Mutating an antibody Fv against a cytoplasmic protein from Candidatus Omnitrophota

The starting design is an antibody Fv that sits across a helix and a neighboring strand of its target, a cytoplasmic protein from unclassified Candidatus Omnitrophota. All structures and binding effects here are computed, and none has been measured.

Target sequence: MVIGTLQLELRFHKPRSLKEKRVLLKSLTARIRKQFNVSIAELDGMDVWQRSRVAIAAVGRGRSSVNRNLDYVLDFIHEERQIEITKQQMELL

Starting design: VH: EVKLVESGGGLGQPGGSLRLSCATSGFSLNYYMMNWARQPPGKALEWLGFILNQGFGSTTEYSASVKGRFTISRDNSQGILYLQMNTLRAEDSATYYCARLPGPDGHYWGQGTSVTVSS VL: DVLMTQTPLSLPVSLGDQASISCRFSQSIDGSNGKFFLEWYLQKSGQSPKLLIYKVSSRASGVPDRFSGSGSGTDFTLKISRVEAEDLGVYYCFQAFTDDHTFGGGTKLEIK

This is the structural model for those sequences.
């Protein structure tokens, strides 16, 4: 059993309020959960509209399948035009 | 834009060595799993091996056909992936590709570099 | 030790035909995690492979909807609902479920 993690710091460019950021982040996380077999949670930034810190976890049978799954998630987030990844860290537990 | 460009192909001799390079741009190489594959003339694609991202210890795995003879490594500061090919055989003659296996929007393969091992 | 068999090796068609390509495994590659690392590639003569389908059934960006992937367990299929000239070439299935990744033997889609 292999567990991999991806921690991201995100910057949001379009929202003008905390409510707008939360709608965008909820939409992103729902799409990630639907398309990828991962767990995702916001860790920090819940009270600001410009940024967030999120963590994503994947479990798998092999190191390469976990790495590949998290790479898919990372690329999915990179394609969001309204969101910039400012820091990332991917680790094997 | 993600780009991969292989180089270092050419003529080799049986028992000799060659080192292939894959210049990467548009992403941080240390954060991604990378692969090498090859295709002999007129034959099927063959996966050769991978190197995991730095957070996963940059560990490697190889196909049985090249294990013990080929080594994958990378220089993260220069953004270059390497394939060290030792103990060359005639059957190693092929076009060699590096690849970052893709996310939802596509895949990233280089254009390939040709290796010919004279018999 | 999961064996992979791609069939057919050659698939002659007329333009407009439906085409079907199979990839079979000696053991199930499905998992309770709901993720499969089965992909389909097209390689045209003189070019690098291009991704068509990932995660069994998800189309890559820019791939027409006449391409579809399906399957589970040991049996996976790529279908082309109406073959066009730009679809000709060699198709490969690829598995990344195990650390020993493998390509299938290829299927040449060609005009009969």
């Amino acid at each position: 059993m292999v567990i991999g993690t991806l921690q991201l710091e995100l910057r949001f460019h379009k929202p003008r309020s905390l409510k707008e950021k939360r709608v965008l982040l909820k939409s992103l996380t729902a799409r990630i959960r639907k398309q990828f077999n991962v767990s995702i949670a916001e860790l920090d930034g819940m009270d600001v509209w410009q940024r967030s810190r999120v963590a994503i976890a994947a479990v798998g049978r092999g190191r390469s399948s976990v790495n590949r799954n998290l790479d898919y998630v990372l690329d999915f987030i990179h394609e969001e035009r309204q969101i910039e990844i400012t820091k990332q860290q991917m680790e094997l537990l | 834009e993600v780009k991969l460009v292989e180089s270092g192909g050419g003529l080799g001799q049986p028992g000799g060595s060659l080192r292939l390079s894959c210049a990467t741009s548009g992403f941080s190489l240390n954060y991604y799993m990378m692969n090498w594959a090859r295709q002999p003339p007129g034959k099927a694609l063959e996966w050769l091996g991978f190197i995991l991202n730095q957070g996963f210890g940059s560990t490697t795995e190889y196909s049985a056909s090249v294990k013990g003879r080929f080594t994958i490594s990378r220089d993260n500061s220069q953004g270059i992936l390497y394939l060290q090919m030792n103990t060359l055989r005639a059957e190693d003659s092929a076009t060699y590709y590096c690849a970052r296996l893709p996310g939802p929007d596509g895949h990233y393969w280089g254009q390939g570099t040709s290796v010919t091992v004279s018999s | 030790d999961v064996l992979m068999t791609q069939t057919p090796l050659s698939l002659p068609v007329s333009l407009g035909d439906q085409a079907s390509i199979s990839c079979r495994f000696s053991q199930s590659i499905d998992g309770s995690n709901g993720k499969f690392f089965l992909e389909w590639y097209l390689q045209k003569s003189g070019q690098s492979p291009k991704l068509l389908i990932y995660k069994v059934s998800s189309r890559a960006s820019g791939v027409p909807d006449r391409f579809s992937g399906s399957g589970s367990g040991t049996d996976f299929t790529l279908k082309i609902s109406r073959v066009e000239a730009e679809d000709l070439g060699v198709y490969y299935c690829f598995q990344a479920f195990t650390d020993d990744h493998t390509f299938g033997g290829g299927t040449k889609l060609e005009i009969k």

Binder residues carry H: (heavy chain) or L: (light chain), and target residues have no prefix. Numbering is sequential along each chain.

Along the helix, H:Y32 and H:R100 meet the acidic D75, while L:F37 and L:E39 contact R68. CDR-H2 reaches toward the strand, where H:F56 lies against M90 and L92. Each step mutates the incumbent, the best design so far.

Step 1. H:P104A replaces a CDR-H3 proline that rests on Y72. How does the variant compare with the incumbent? Result: It is predicted to match the starting design, which stays. Alanine only grazes Y72, suggesting that the proline's packing there contributes little.

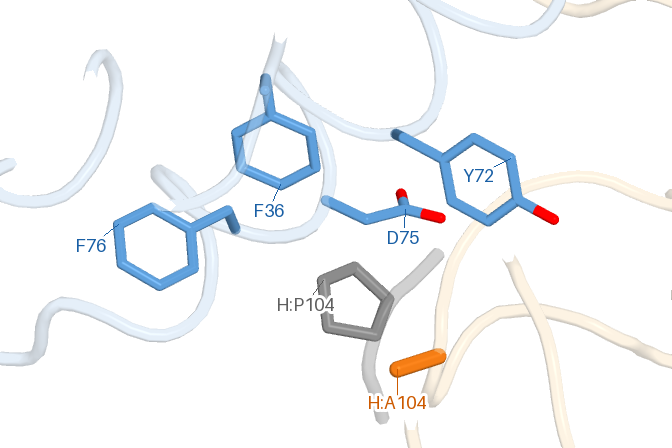
H:P104A is shown with the old side chain in gray, the new one in orange, and target residues F36, Y72, D75 and F76 in blue. In every panel, a dashed line is a polar contact in that particular model; only those that persist from model to model count as bonds in the text.

Step 2. H:F56P replaces the ring lying against G4, V66, N67 and M90 through L92. L:N33Q lengthens a CDR-L1 residue hydrogen-bonded to the V59 backbone, and L:F94R changes a CDR-L3 residue that brushes R68. Is this combination deleterious to binding? Result: Yes, it is predicted to be severely deleterious and is dropped. No reliable pose emerges. Losing the large hydrophobic side chain or adding positive charge near R68 could be responsible, but the effects cannot be separated.

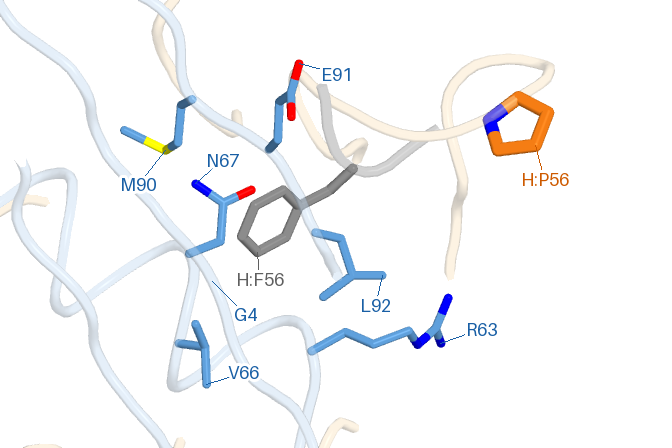
H:F56P is shown near N67, M90 and L92, with the variant laid onto the earlier design's pose.

Step 3. H:Y32R replaces a CDR-H1 tyrosine that touches D71 and L74 and hydrogen-bonds to D75. H:L101E changes a CDR-H3 leucine that hardly reaches R68, and L:A60F alters a CDR-L2 position without lasting target contact. How is binding affected? Result: Positively, by prediction, and this becomes the incumbent. H:R32 forms a salt bridge with D75, and H:E101 forms one with R68 despite lying near the like-charged D71. H:E61 also pairs with R63, while L:F60 stays out of the interface. Better charge matching plausibly explains the joint gain.

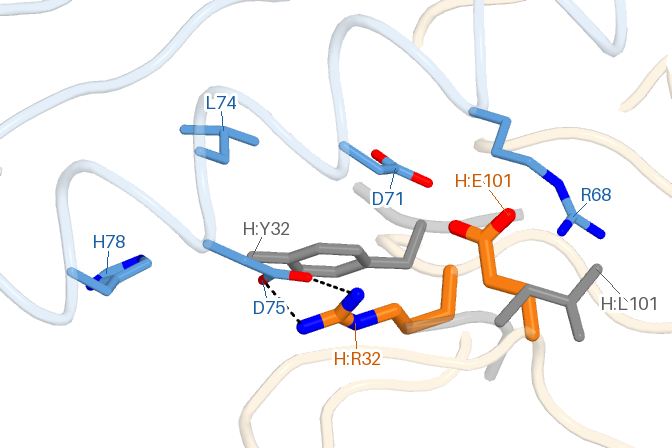
H:Y32R and H:L101E are shown with R68, D71, L74 and D75.

Step 4. H:F56W enlarges the ring beside V66, N67 and the strand, while H:E101S removes the carboxylate paired with R68. Is the variant affinity-enhancing, affinity-reducing or neutral? Result: Affinity-reducing in the model, so the incumbent stays. Tryptophan reaches G4 and L70 and hydrogen-bonds to N67, but serine scarcely touches R68. The lost hold on R68 may be the cause, though tryptophan's bulk could also contribute.

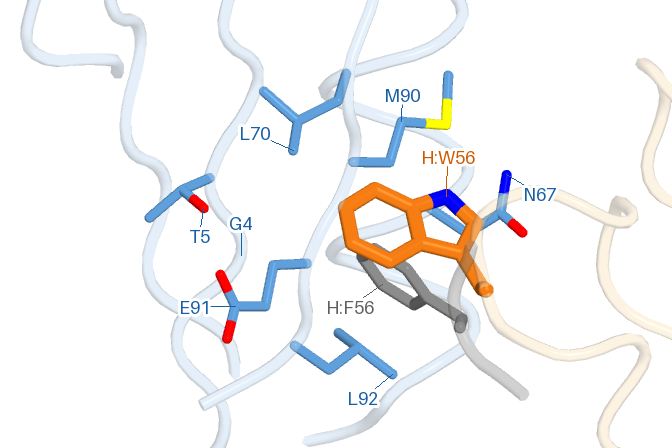
H:F56W is shown among G4, N67, L70, M90 and L92.

Step 5. H:E101R reverses the charge facing R68. L:D99T replaces a CDR-L3 aspartate that touches G62 and hydrogen-bonds to S64 and the R63 backbone. Which bin fits: stronger binder, weaker binder or no change? Result: A much weaker predicted binder, which is discarded. Its placement on the target is uncertain. Repulsion between H:R101 and R68 is a reasonable suspect, although neither mutation is tested alone.

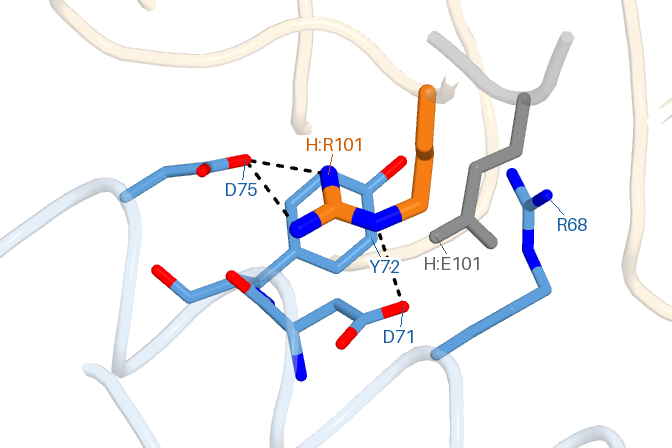
H:E101R is shown with R68, D71, Y72 and D75.

Step 6. H:P102G replaces a CDR-H3 proline that skims R68 and Y72, and L:E39M replaces a CDR-L1 glutamate salt-bridged to R68. How does this pair fare against the incumbent? Result: It is predicted to outperform the incumbent and takes its place. Both new residues touch the target only lightly. Elsewhere, H:R32 settles against D71, H:M33 meets R68, and H:G55 gains a backbone hydrogen bond with L92. The benefit may be indirect, perhaps from a more flexible loop letting its neighbors seat better.

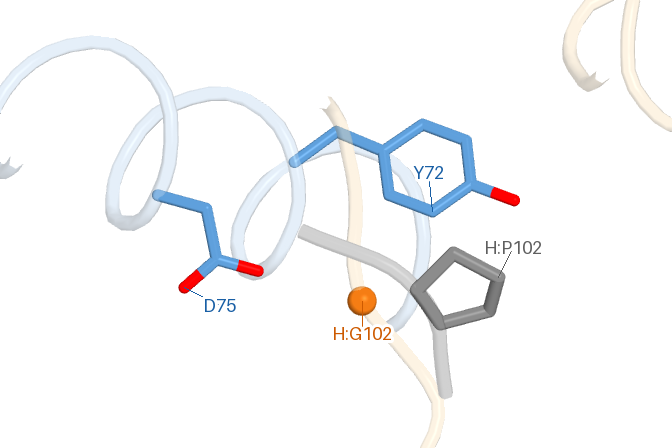
H:P102G is shown near Y72 and D75, with the old binder laid onto the new pose.

Step 7. H:R100M replaces a CDR-H3 arginine salt-bridged to D75, and L:Y54F takes the hydroxyl off a framework tyrosine resting on Y72. Is the pair deleterious to binding? Result: Yes, it is computed to be deleterious and is not kept. Phenylalanine still meets Y72, whereas methionine makes no lasting target contact. The missing salt bridge is the likelier cause.

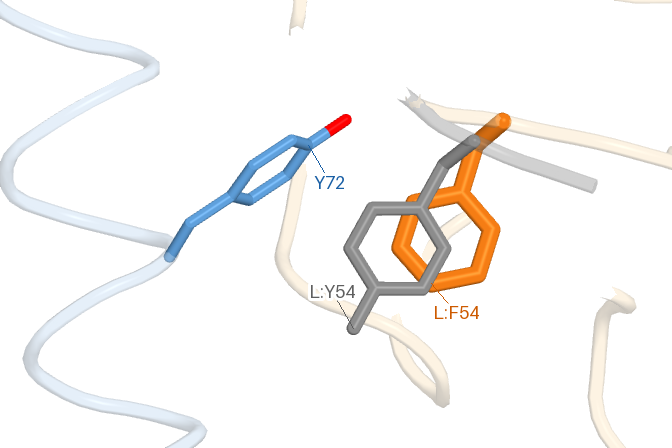
L:Y54F is shown beside Y72.

Step 8. L:Y54F now comes alone, changing the same ring against Y72. How is binding affected? Result: Hardly at all in the prediction, and the incumbent stays. The ring keeps its contact, so the hydroxyl appears dispensable. This points to H:R100M as the source of the loss in step 7.

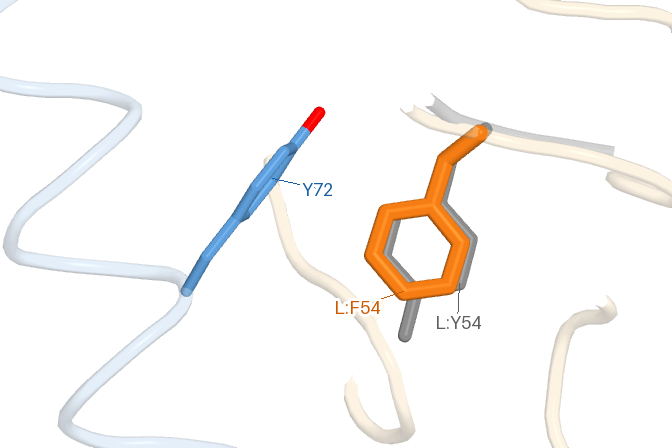
The single mutation L:Y54F is shown with Y72.

Step 9. H:E101N replaces the glutamate that pairs with R68 and now hydrogen-bonds to Y72. L:D99G removes a side chain hydrogen-bonded to S64. Is this affinity-enhancing, affinity-reducing or neutral? Result: Neutral as modeled, and neither mutation is carried forward. Glycine barely reaches S64, but asparagine lies against R68 and hydrogen-bonds to it, and L:M39 and L:A96 also close in on R68. These contacts may compensate for the salt bridge.

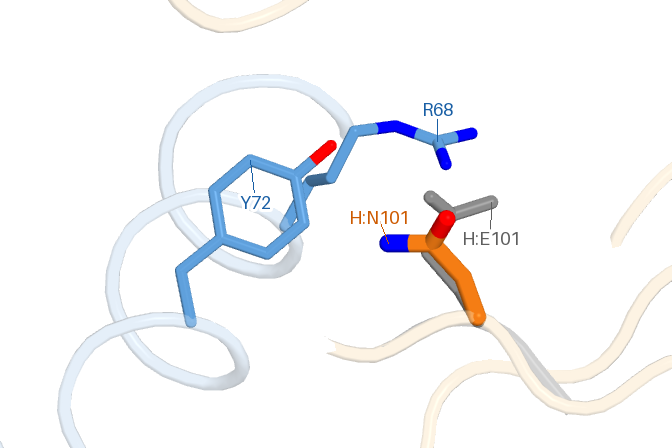
H:E101N is shown with R68 and Y72.

Step 10. H:R32Y restores tyrosine where arginine pairs with D71 and D75. L:F37E puts an acid in place of a CDR-L1 ring covering S65, R68, N69 and Y72. Does this make a stronger binder, a weaker binder or no difference? Result: A far weaker binder is predicted, so the incumbent stays. L:E37 forms a salt bridge with R68 but gives up the ring's other contacts, and H:Y32 only grazes D71. Either change could contribute to the loss.

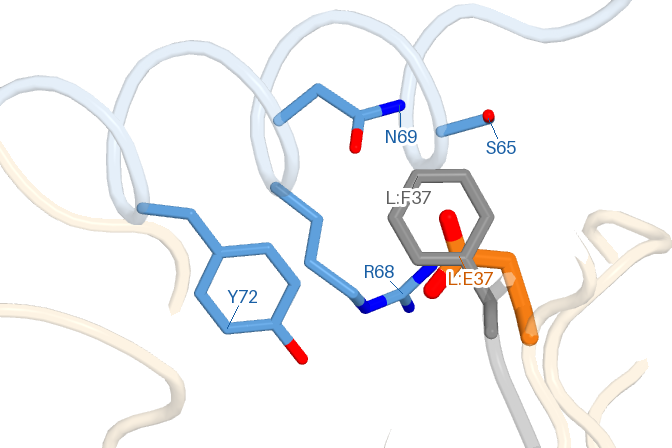
L:F37E is shown with S65, R68, N69 and Y72.

Step 11. H:R32Y alone replaces the arginine bridging D71 and D75. How does it measure up to the incumbent? Result: It is expected to underperform by a wide margin and is dropped. Tyrosine finds no steady partner on the target, and H:E101 loses its packing against R68. Arginine's pairing with the acidic patch therefore seems central in this design. Because this reversion suffices for a large loss, the effect of L:F37E remains unresolved.

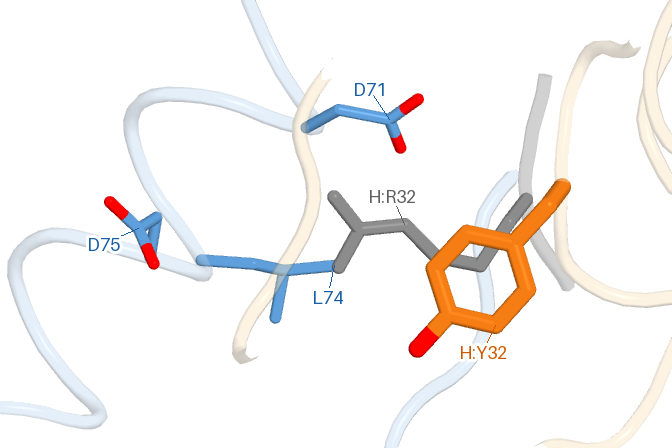
H:R32Y is shown with D71, L74 and D75.

Step 12. H:T59I replaces a CDR-H2 threonine hydrogen-bonded to R63, and H:P104R replaces the proline now lying against D75, F76 and E79. Are they deleterious to binding? Result: No, together they are predicted to be neutral, and the incumbent is unchanged. Isoleucine leans on R63, while arginine touches E79 without forming a salt bridge. Both positions seem tolerant, and placing opposite charges nearby does not guarantee a gain.

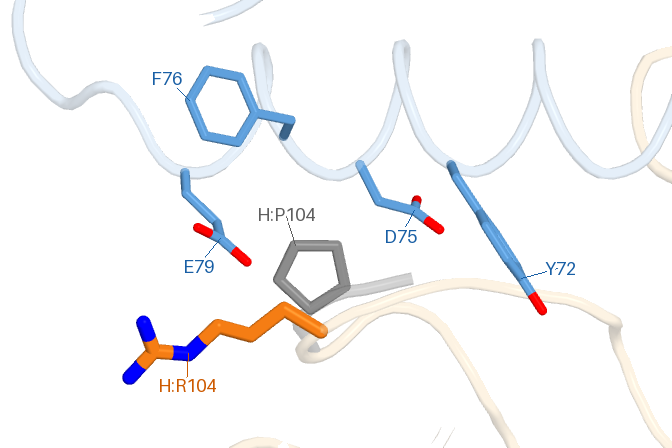
H:P104R is shown with Y72, D75, F76 and E79.

Step 13. L:T98R puts a long, positive side chain at a CDR-L3 position that just brushes S64. How is binding affected? Result: Predicted binding is about the same, and threonine stays. Arginine sits near the like-charged R61, and H:E101 loses contact with Y72. The contacts do not explain why these changes cost so little.

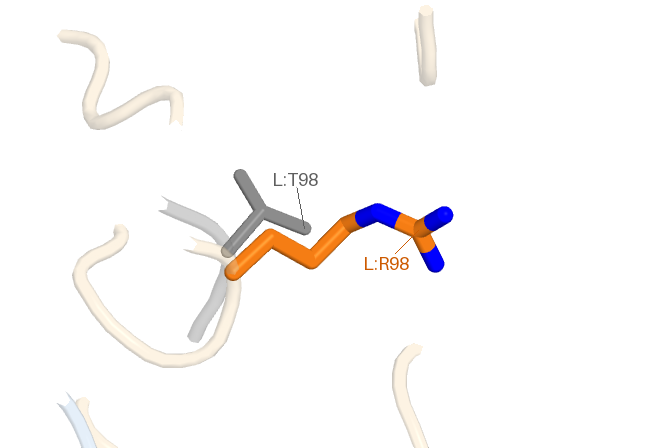
L:T98R is shown with no target residue close enough to be drawn.

Step 14. In CDR-H2, H:L52F enlarges a leucine nestled against R63, S64 and N67, and H:G55A adds a methyl group to the glycine whose backbone bonds to that of L92. Is the variant affinity-enhancing, affinity-reducing or neutral? Result: Strongly affinity-reducing by prediction, and it is rejected. There is no trustworthy pose to inspect. Phenylalanine may crowd the helix, or alanine may disfavor a backbone shape that glycine allows.

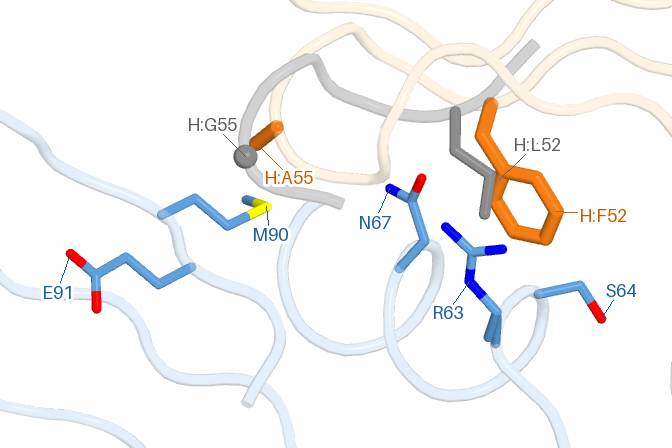
H:L52F and H:G55A are shown with R63, S64, N67, M90 and E91.

Step 15. H:F56M puts a flexible side chain in place of the ring touching G4, R63, V66, N67 and M90 through L92. Where does it belong: stronger binder, weaker binder or no change? Result: A stronger predicted binder, and the new incumbent. Methionine keeps only the contacts with N67, M90 and L92, so contacts alone do not explain the gain. It may fit this surface with less strain than a rigid ring.

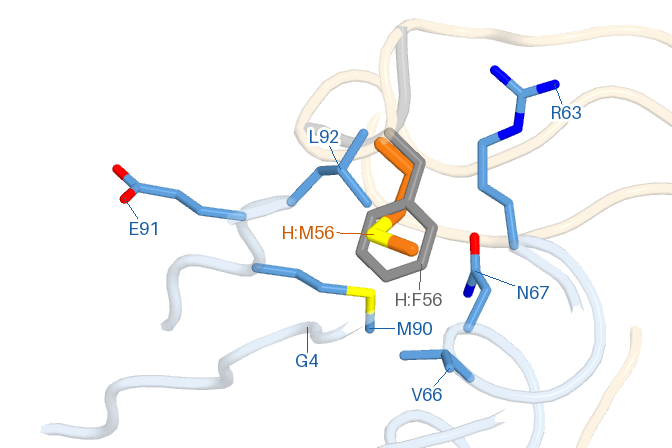
H:F56M is shown among G4, R63, V66, N67, M90, E91 and L92.

The best design overall comes from step 15 and carries H:Y32R, H:F56M, H:L101E, H:P102G, L:E39M and L:A60F. It is predicted to bind far better than the starting design, and its interface is modeled with confidence.

Final design: VH: EVKLVESGGGLGQPGGSLRLSCATSGFSLNYRMMNWARQPPGKALEWLGFILNQGMGSTTEYSASVKGRFTISRDNSQGILYLQMNTLRAEDSATYYCAREGGPDGHYWGQGTSVTVSS VL: DVLMTQTPLSLPVSLGDQASISCRFSQSIDGSNGKFFLMWYLQKSGQSPKLLIYKVSSRFSGVPDRFSGSGSGTDFTLKISRVEAEDLGVYYCFQAFTDDHTFGGGTKLEIK

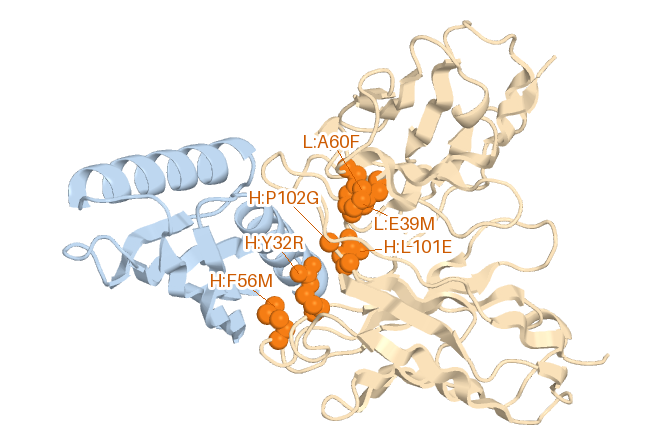
The final complex is shown with the target in pale blue, the binder in pale orange, and side chains that differ from the start as orange spheres.

The predictions favor a binder that complements the charges along the target's helix. The acidic D71 and D75 are better served by arginine than tyrosine at H:32. H:R100 also appears worth keeping, although its salt bridge is not among the final model's contacts. R68 seems to want a polar partner that can reach it from H:101, either glutamate or possibly asparagine. Variants with serine or arginine there fare worse, though each carries another mutation.

At the strand, the predictions favor methionine over phenylalanine at H:56, with H:G55 bonded to the L92 backbone and H:L52 against the adjoining helix. Proline or tryptophan at H:56, and added bulk at H:52 and H:55, appear only in losing combinations and are best avoided. Aromatic rings at L:37 and L:54 cover Y72 in the final model, while H:59, H:104, L:98 and L:99 each accept some substitution with little predicted effect.